The target is a secreted protein from a fungus of the leotiomyceta, and the sequence used here may be a single domain of it. Its binding site spans helices, strands and loops, and combines a hydrophobic patch with exposed backbone and charged side chains.

Target sequence: MRLPVVTAAAILAPTITVAAPAQEGYLAPGENLCSLKSPPQLCQPNPATTVEETAKRAYQFYRAFVVDGDARLMFSLIDNVYKQHNPGYRDGPQNIWPLFCAGRKVGSESSTSWCFDASTNMSYASYGVVDRWRWVDGCVHEHWDSNEKMPAKDKCYKLPA

Starting design, a 63-residue minibinder: QKLNFSPEVMKIIEEFLKKLTPEHQKRFTIRLLYVQRYNPNTELSVEHLQLLIDHMKESIKQD

This is the structural model for those sequences.
């Protein structure tokens, strides 16, 4: 994900290599993500995203959110027009970034669960409570976290082994 | 639904809340309850709290 190679004209990075036109949001090893006012990388919507690719991303999102505490990966799966139904926060991923930038340890894969329901493009994570996200064009676009419940297991997309 | 942060963190929270209107006190308290929900096994540091306070101040300016 964090690889150097770049469009030559866009790179003003100091001595090392790779990727985006501007290196805004880049942190050196050991730097604190919470020093950033907003997420360094967001999801680029792609209408060609398949159901299987979305389900794989929903699994990655569940891991980043629940298991790994990986704020960079989590937010790389959220789009710029993210809609929030939590009453404490406005729409937009920048408005929830401070919640997650320090990383979190919520649970283990063995004690929590996830689901992607392809019929609704909704994913879910259960870690004692349940959160629900709607996916649009391969990105998390919308979120609910009040009185949510996991769907029946037979609604859950089965990823290839 | 109670905030269970460390005494040092709670002291800073209480001093900041005193400076807010009742509406803003409610908003910040809701935000802190969700910080607890989304960070149940991680102590909130004074540095992270300061970021949340700065973010709240910016949110107030956008009202």
């Amino acid at each position: 994900m964090r690889l150097p190679v770049v469009t030559a004209a866009a790179i003003l990075a100091p001595t090392i290599t790779v990727a985006a036109p501007a290196q805004e949001g880049y942190l050196a090893p050991g730097e604190n993500l919470c020093s950033l006012k907003s997420p360094p990388q967001l999801c680029q919507p792609n209408p060609a995203t398949t159901v299987e690719e979305t389900a794989k991303r929903a699994y990655q999102f569940y891991r980043a959110f629940v298991v790994d505490g990986d704020a960079r990966l989590m937010f790389s799966l959220i789009d710029n027009v993210y809609k929030q139904h939590n009453p404490g926060y406005r729409d937009g991923p920048q408005n929830i970034w401070p919640l997650f930038c320090a990383g979190r340890k919520v649970g283990s894969e063995s004690s929590t669960s996830w689901c992607f329901d392809a019929s609704t493009n909704m994913s879910y994570a259960s870690y004692g409570v349940v959160d629900r996200w709607r996916w649009v064009d391969g990105c998390v676009h919308e979120h609910w976290d009040s009185n949510e419940k996991m769907p029946a297991k037979d609604k859950c997309y089965k990823l290839p082994a | 639904q109670k905030l269970n942060f460390s005494p040092e963190v709670m002291k800073i929270i209480e001093e900041f809340l005193k400076k807010l209107t009742p509406e803003h006190q409610k908003r910040f308290t809701i935000r802190l309850l969700y910080v607890q929900r989304y960070n149940p096994n991680t102590e909130l540091s004074v540095e992270h709290l300061q970021l949340l306070i700065d973010h709240m101040k910016e949110s107030i300016k956008q009202d």

Every structure and binding outcome described here is computed, not measured.

The first design makes the edit D63Q at the binder's C-terminus, where Asp63 forms a salt bridge with target Arg90. It is a poorer predicted binder than the start, which is retained. The model cannot place it reliably on the target, so loss of the charge pair is only a plausible cause.

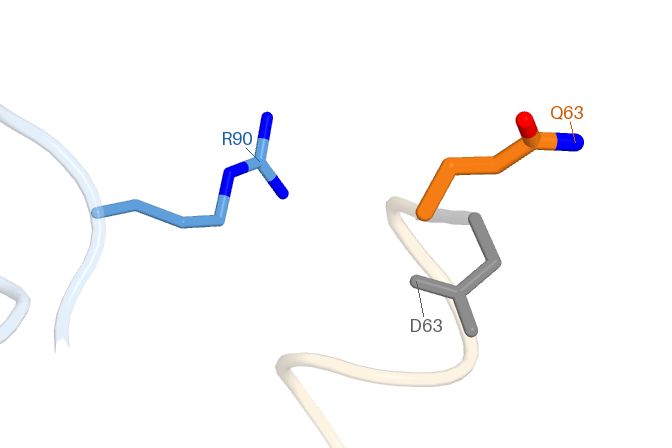
D63Q beside target Arg90, with the old side chain in gray, the new one in orange and the target in blue. Each close-up shows one of several predicted models, with close polar atoms joined by dashes; some don't hold up in repeat predictions, and the text doesn't count them.

N39F changes the loop after the binder's second helix, where Asn39 rests against target Arg104. The design is a far better predicted binder and becomes the best design so far. Phe39 reaches target Leu99, Phe100, Arg104, Lys105 and Val106, and binder Thr42 now meets Arg104. The ring probably buries nonpolar surface that the small amide leaves uncovered.

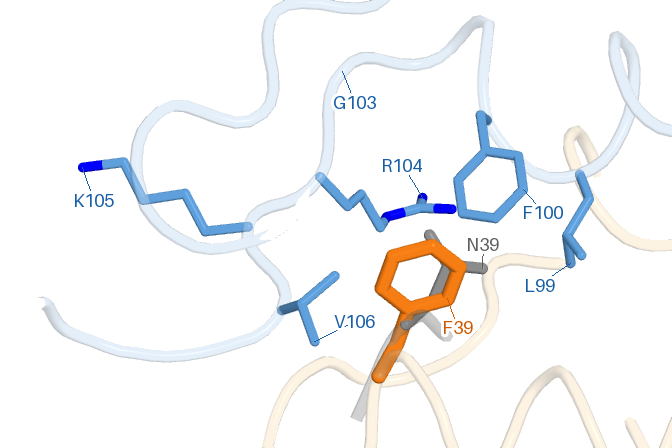
N39F with target Leu99, Phe100, Arg104, Lys105 and Val106.

R31Q and Y34N come together in helix 2. Arg31 lies against target Gly88 and Tyr89 and hydrogen-bonds to the Gly88 backbone, while Tyr34 touches target Asn86 and bonds to Asp145. By the model, this design is more likely to bind, and both edits are carried forward. Gln31 keeps the arginine's contacts, and Asn34 bonds to Asn86 and touches Tyr89. The new bond or less positive charge near target Arg90 may help, but the edits cannot be credited separately.

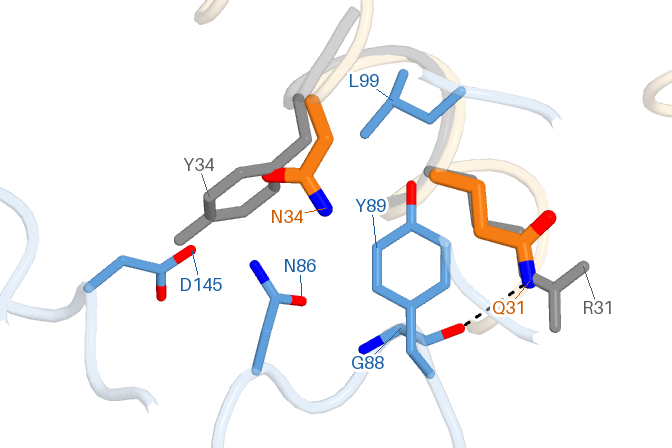
R31Q and Y34N with target Asn86, Gly88, Tyr89 and Asp145.

R27W and Q31Y alter the same helix. Arg27 touches target Gly88 and sits near the like-charged Arg90, and Gln31 bonds to the Gly88 backbone. The result is a poorer predicted binder than the best design so far and is dropped. Trp27 bonds to that backbone and contacts Arg90, while Tyr31 leaves Gly88, touching target Tyr89 and Leu99 and bonding to the Asn95 backbone. Binder Arg37 gains a salt bridge with target Asp145, but binder Tyr38 loses its bond to target Asp131, suggesting that the bulky pair shifts the helix.

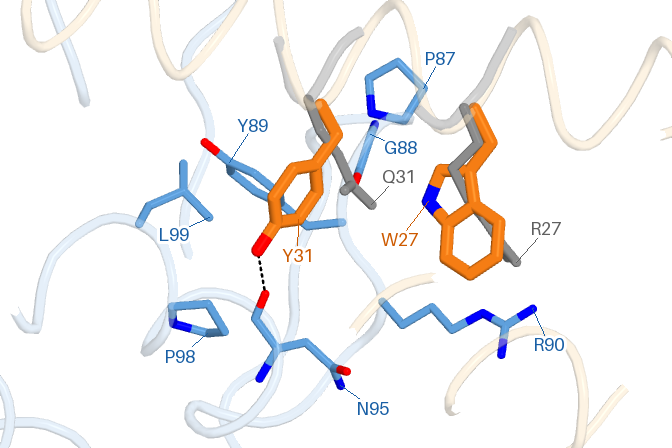
R27W and Q31Y with target Gly88, Tyr89, Arg90, Asn95 and Leu99.

F39S replaces the ring covering target Leu99, Phe100 and Val106, and L52R replaces a helix 3 leucine lying on target Pro98. This design is far less likely to bind, by the model, and is set aside. No reliable arrangement of the complex emerges. Both edits make a hydrophobic contact polar, and either could be responsible.

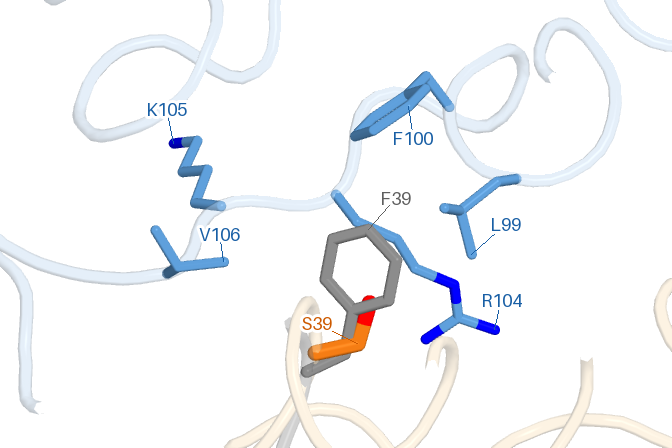
F39S with target Leu99, Phe100, Arg104, Lys105 and Val106.

T42E edits a binder loop residue that leans on target Arg104. Predicted binding is about the same, and Thr42 stays. Glu42 adds a salt bridge with Arg104, which perhaps gains little because water competes for both charges.

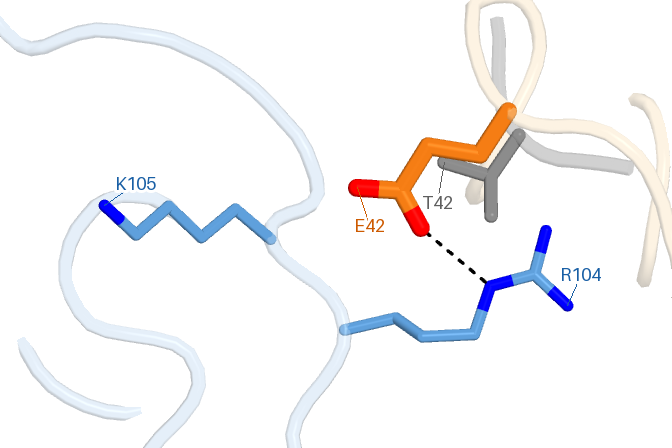
T42E with target Arg104 and Lys105.

Q31T shortens the binder side chain that lies along target Gly88 and Tyr89. The design is a far poorer predicted binder, so Gln31 remains. Thr31 keeps the backbone hydrogen bond and the Tyr89 contact but no longer nestles against Gly88, and binder Phe39 loses target Lys105. Threonine branches at its beta carbon, which may suit this helical position badly.

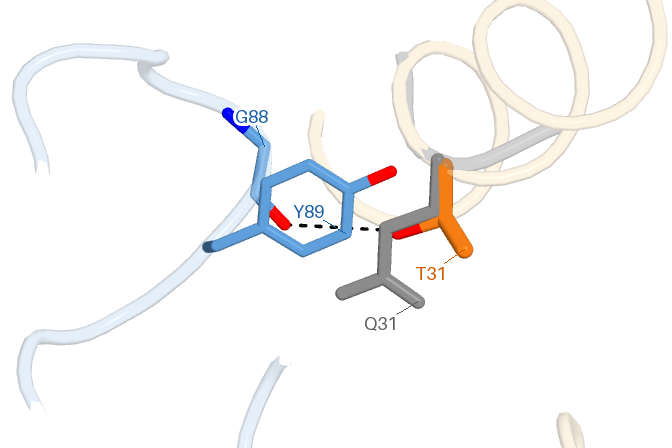
Q31T with target Gly88 and Tyr89.

S45N changes a binder loop serine that only grazes target Arg104. The design is about as likely to bind, by the model, and Ser45 is retained. Asn45 makes the same glancing contact, which probably explains why little changes.

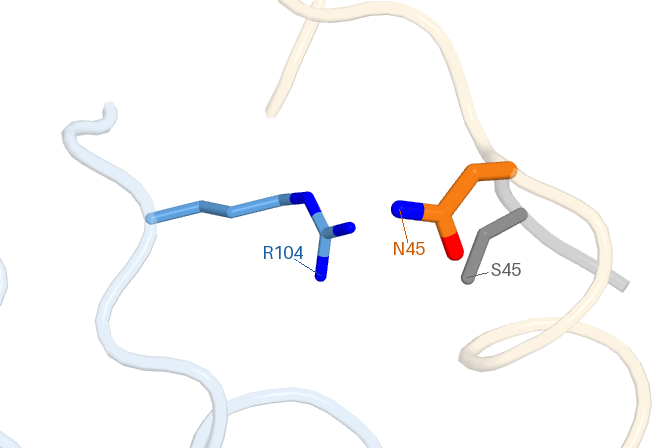
S45N with target Arg104.

I30S and Y38F both fall in helix 2. Ile30 covers target Pro87 and Gly88, while Tyr38 sits among target Phe65, Leu99, Phe100 and Tyr127 and hydrogen-bonds to Asp131 and Asp145. By the model, the design is far less likely to bind, and neither edit is kept. Phe38 holds the ring contacts but lacks the hydroxyl for the aspartates. Ser30 exchanges its packing for a bond to the Gly88 backbone, and binder Arg27 loses Gly88. The cost could come from either site.

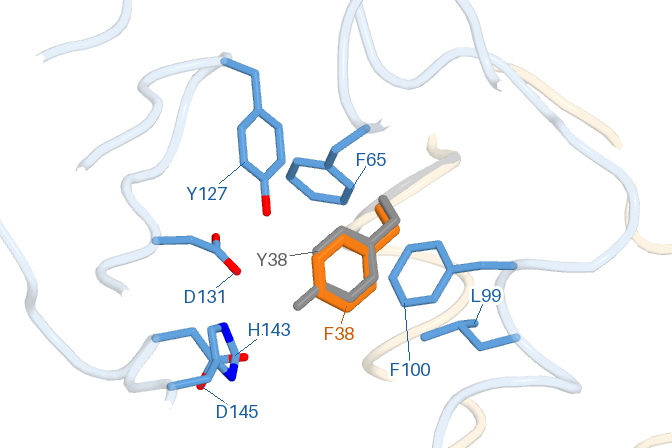
Y38F with target Phe65, Leu99, Phe100, Tyr127, Asp131 and Asp145.

H48D lies in helix 3, where His48 hydrogen-bonds to the backbone of target Pro98. This is a poorer predicted binder, and the histidine stays. Asp48 forms a salt bridge with target Arg104 instead, which apparently does not make up for the lost backbone bond.

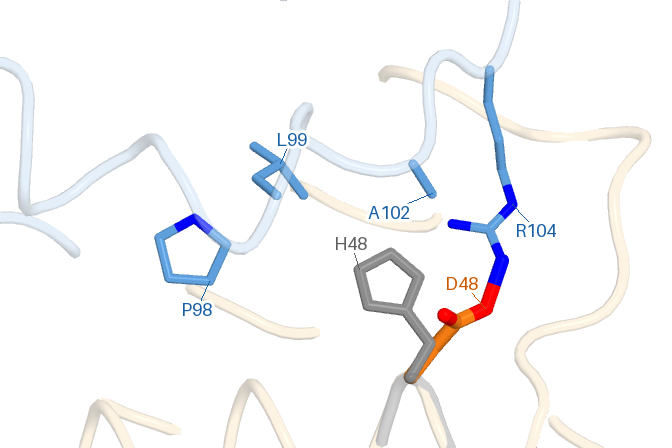
H48D with target Pro98, Leu99, Ala102 and Arg104.

K2E reverses a charge near the binder's N-terminus, where Lys2 has no lasting contact with the target. Predicted binding is essentially unchanged, and the edit is not kept. Glu2 likewise stays clear of the target, so its charge probably matters little.

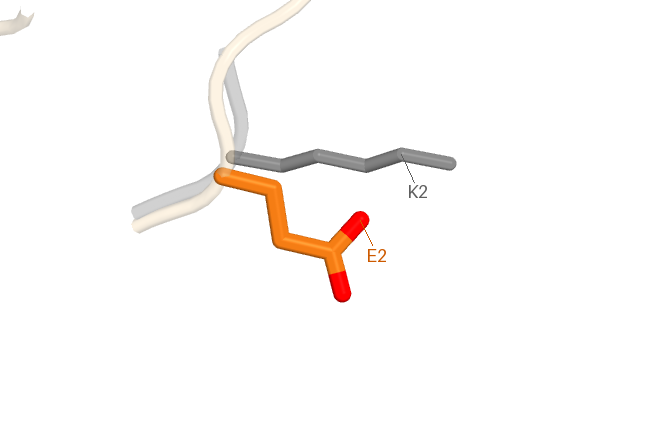
K2E, with no target residue near enough to be drawn.

I30V and Q31V place two valines in helix 2. Ile30 rests on target Pro87 and Gly88, and Gln31 touches target Gly88 and Tyr89 while bonding to the Gly88 backbone. The design is a far poorer predicted binder and is discarded. Val30 retains only Gly88, and Val31 only Tyr89, with no hydrogen bond. The shorter side chains seem to fit this target loop less well, though their effects cannot be separated.

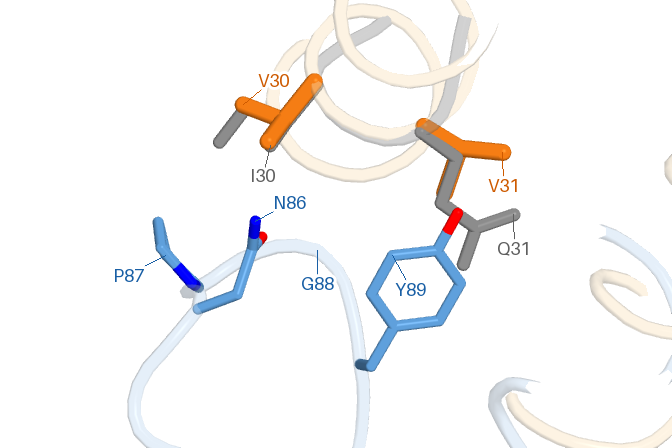
I30V and Q31V with target Asn86, Pro87, Gly88 and Tyr89.

N34M and V35F sit one helical turn further on. Asn34 bonds to target Asn86 and touches Tyr89, and Val35 meets target Leu99. The model finds this design more likely to bind, and it becomes the best design so far. Met34 keeps Tyr89 without the Asn86 bond, and Phe35 stays on Leu99. Binder Arg37 now lies against target Tyr127, while binder Gln31 loses its packing against target Gly88 and binder Tyr38 its bond to target Asp145. Larger nonpolar side chains may fill the interface better, but the contacts alone neither explain the gain nor assign it to one edit.

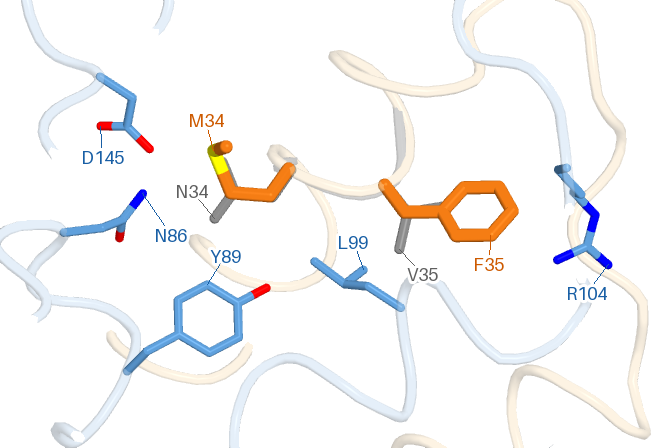
N34M and V35F with target Asn86, Tyr89, Leu99 and Asp145.

L51V trims a helix 3 leucine that contacts target Cys34 and Pro98. Predicted binding stays level, and Leu51 is kept. Val51 reaches both residues, suggesting that a smaller hydrophobic group suffices.

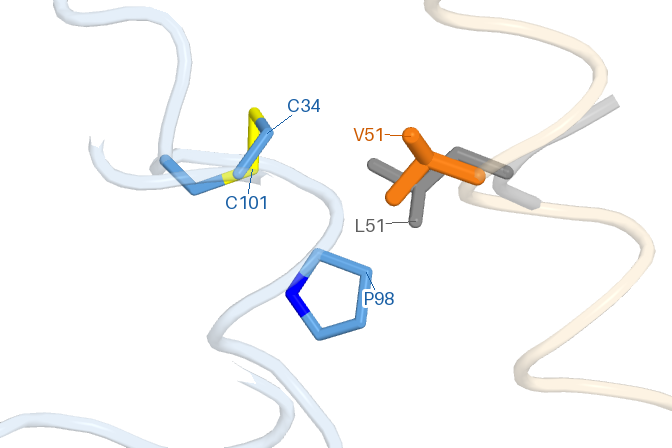
L51V with target Cys34, Pro98 and Cys101.

Y38M replaces the tyrosine that sits among target Phe65, Leu99, Phe100 and Tyr127 and bonds to Asp131, and D63W replaces the salt-bridge partner of target Arg90. The result is a far poorer predicted binder, and both edits are dropped. Met38 loses Tyr127 and Asp131, and Trp63 touches Arg90 without pairing its charge. Binder Met34 gains target Leu99 and binder Arg27 is no longer near Arg90, but binder Arg37 loses its packing against target Tyr127 and a bond to the Val130 backbone. Lost polar pairing at either edited site may be responsible.

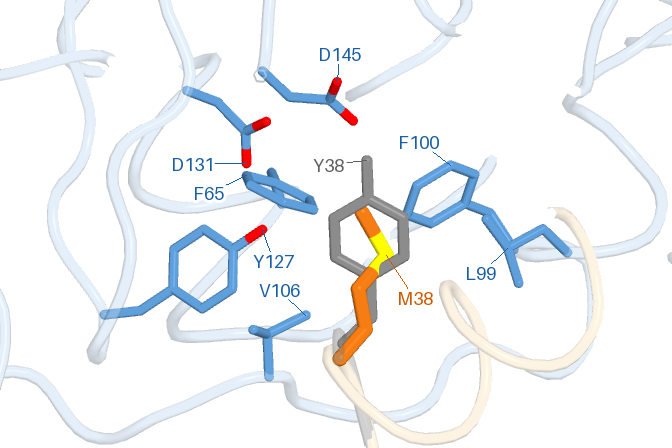
Y38M with target Phe65, Leu99, Phe100, Tyr127 and Asp131.

F39E puts an acid where Phe39 spans target Leu99, Phe100, Arg104, Lys105 and Val106. By the model, the design is less likely to bind, so it is not adopted. Glu39 forms a salt bridge with Arg104 but loses the other four residues. Binder Thr42 also leaves Arg104, and binder Arg37 no longer lies against target Asp145. The charge pair probably compensates only partly for the ring.

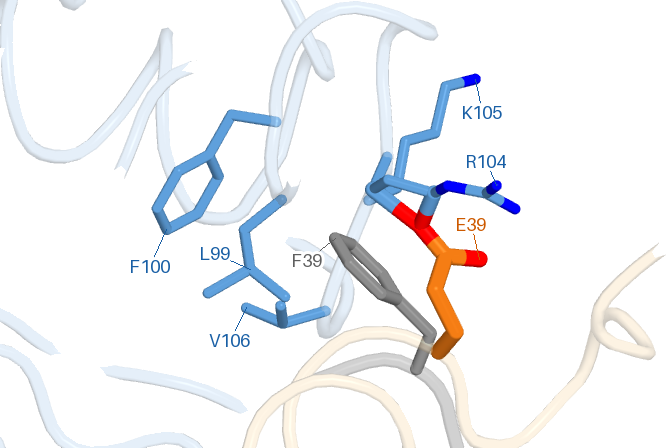
F39E with target Leu99, Phe100, Arg104, Lys105 and Val106.

F39V puts a small hydrophobic group in place of the same ring, over the same target patch. It is a far poorer predicted binder, and Phe39 remains. Val39 touches only target Arg104, while binder Tyr38 gains target Val106 and binder Arg37 again loses packing against target Asp145. Valine seems too short to cover the patch and has no charge to offer instead.

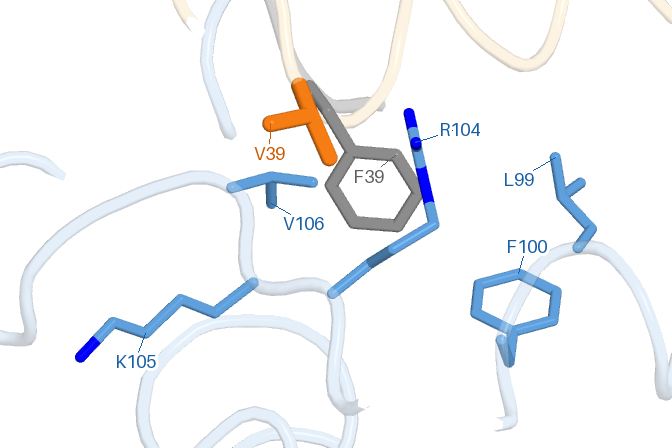
F39V with target Leu99, Phe100, Arg104, Lys105 and Val106.

The best design overall differs from the start by R31Q, Y34M, V35F and N39F. It is a far better predicted binder than the start, and its interface is modelled with confidence.

Final design: QKLNFSPEVMKIIEEFLKKLTPEHQKRFTIQLLMFQRYFPNTELSVEHLQLLIDHMKESIKQD

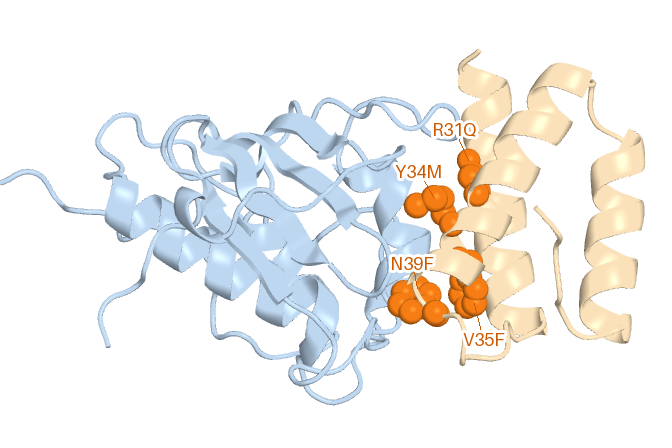
The final complex, with the target in pale blue, the binder in pale orange and side chains that differ from the start as orange spheres.

The predictions favor an interface carried by binder helix 2 and the following loop. The clearest preference is for phenylalanine at position 39, covering target Leu99, Phe100 and Val106. Beside it, binder Tyr38 combines ring contacts with a bond to target Asp131, which also pairs with the unedited binder Arg37. Binder Gln31 suits the backbone of target Gly88, binder Ile30 covers target Pro87, and nonpolar Met34 and Phe35 in the binder are favored as a pair. Support for positions 30, 34, 35 and 38 comes only from combined edits.

Further along the binder, the favored design keeps His48 bonded to the backbone of target Pro98, hydrophobic side chains at 51 and 52 against that proline, and an acid at 63 for target Arg90. The predictions argue against small or polar residues at 39, beta-branched residues at 31, and paired bulky aromatics at 27 and 31. New salt bridges to target Arg104 bring no predicted gain, and are disfavored where they displace a ring contact or a backbone hydrogen bond.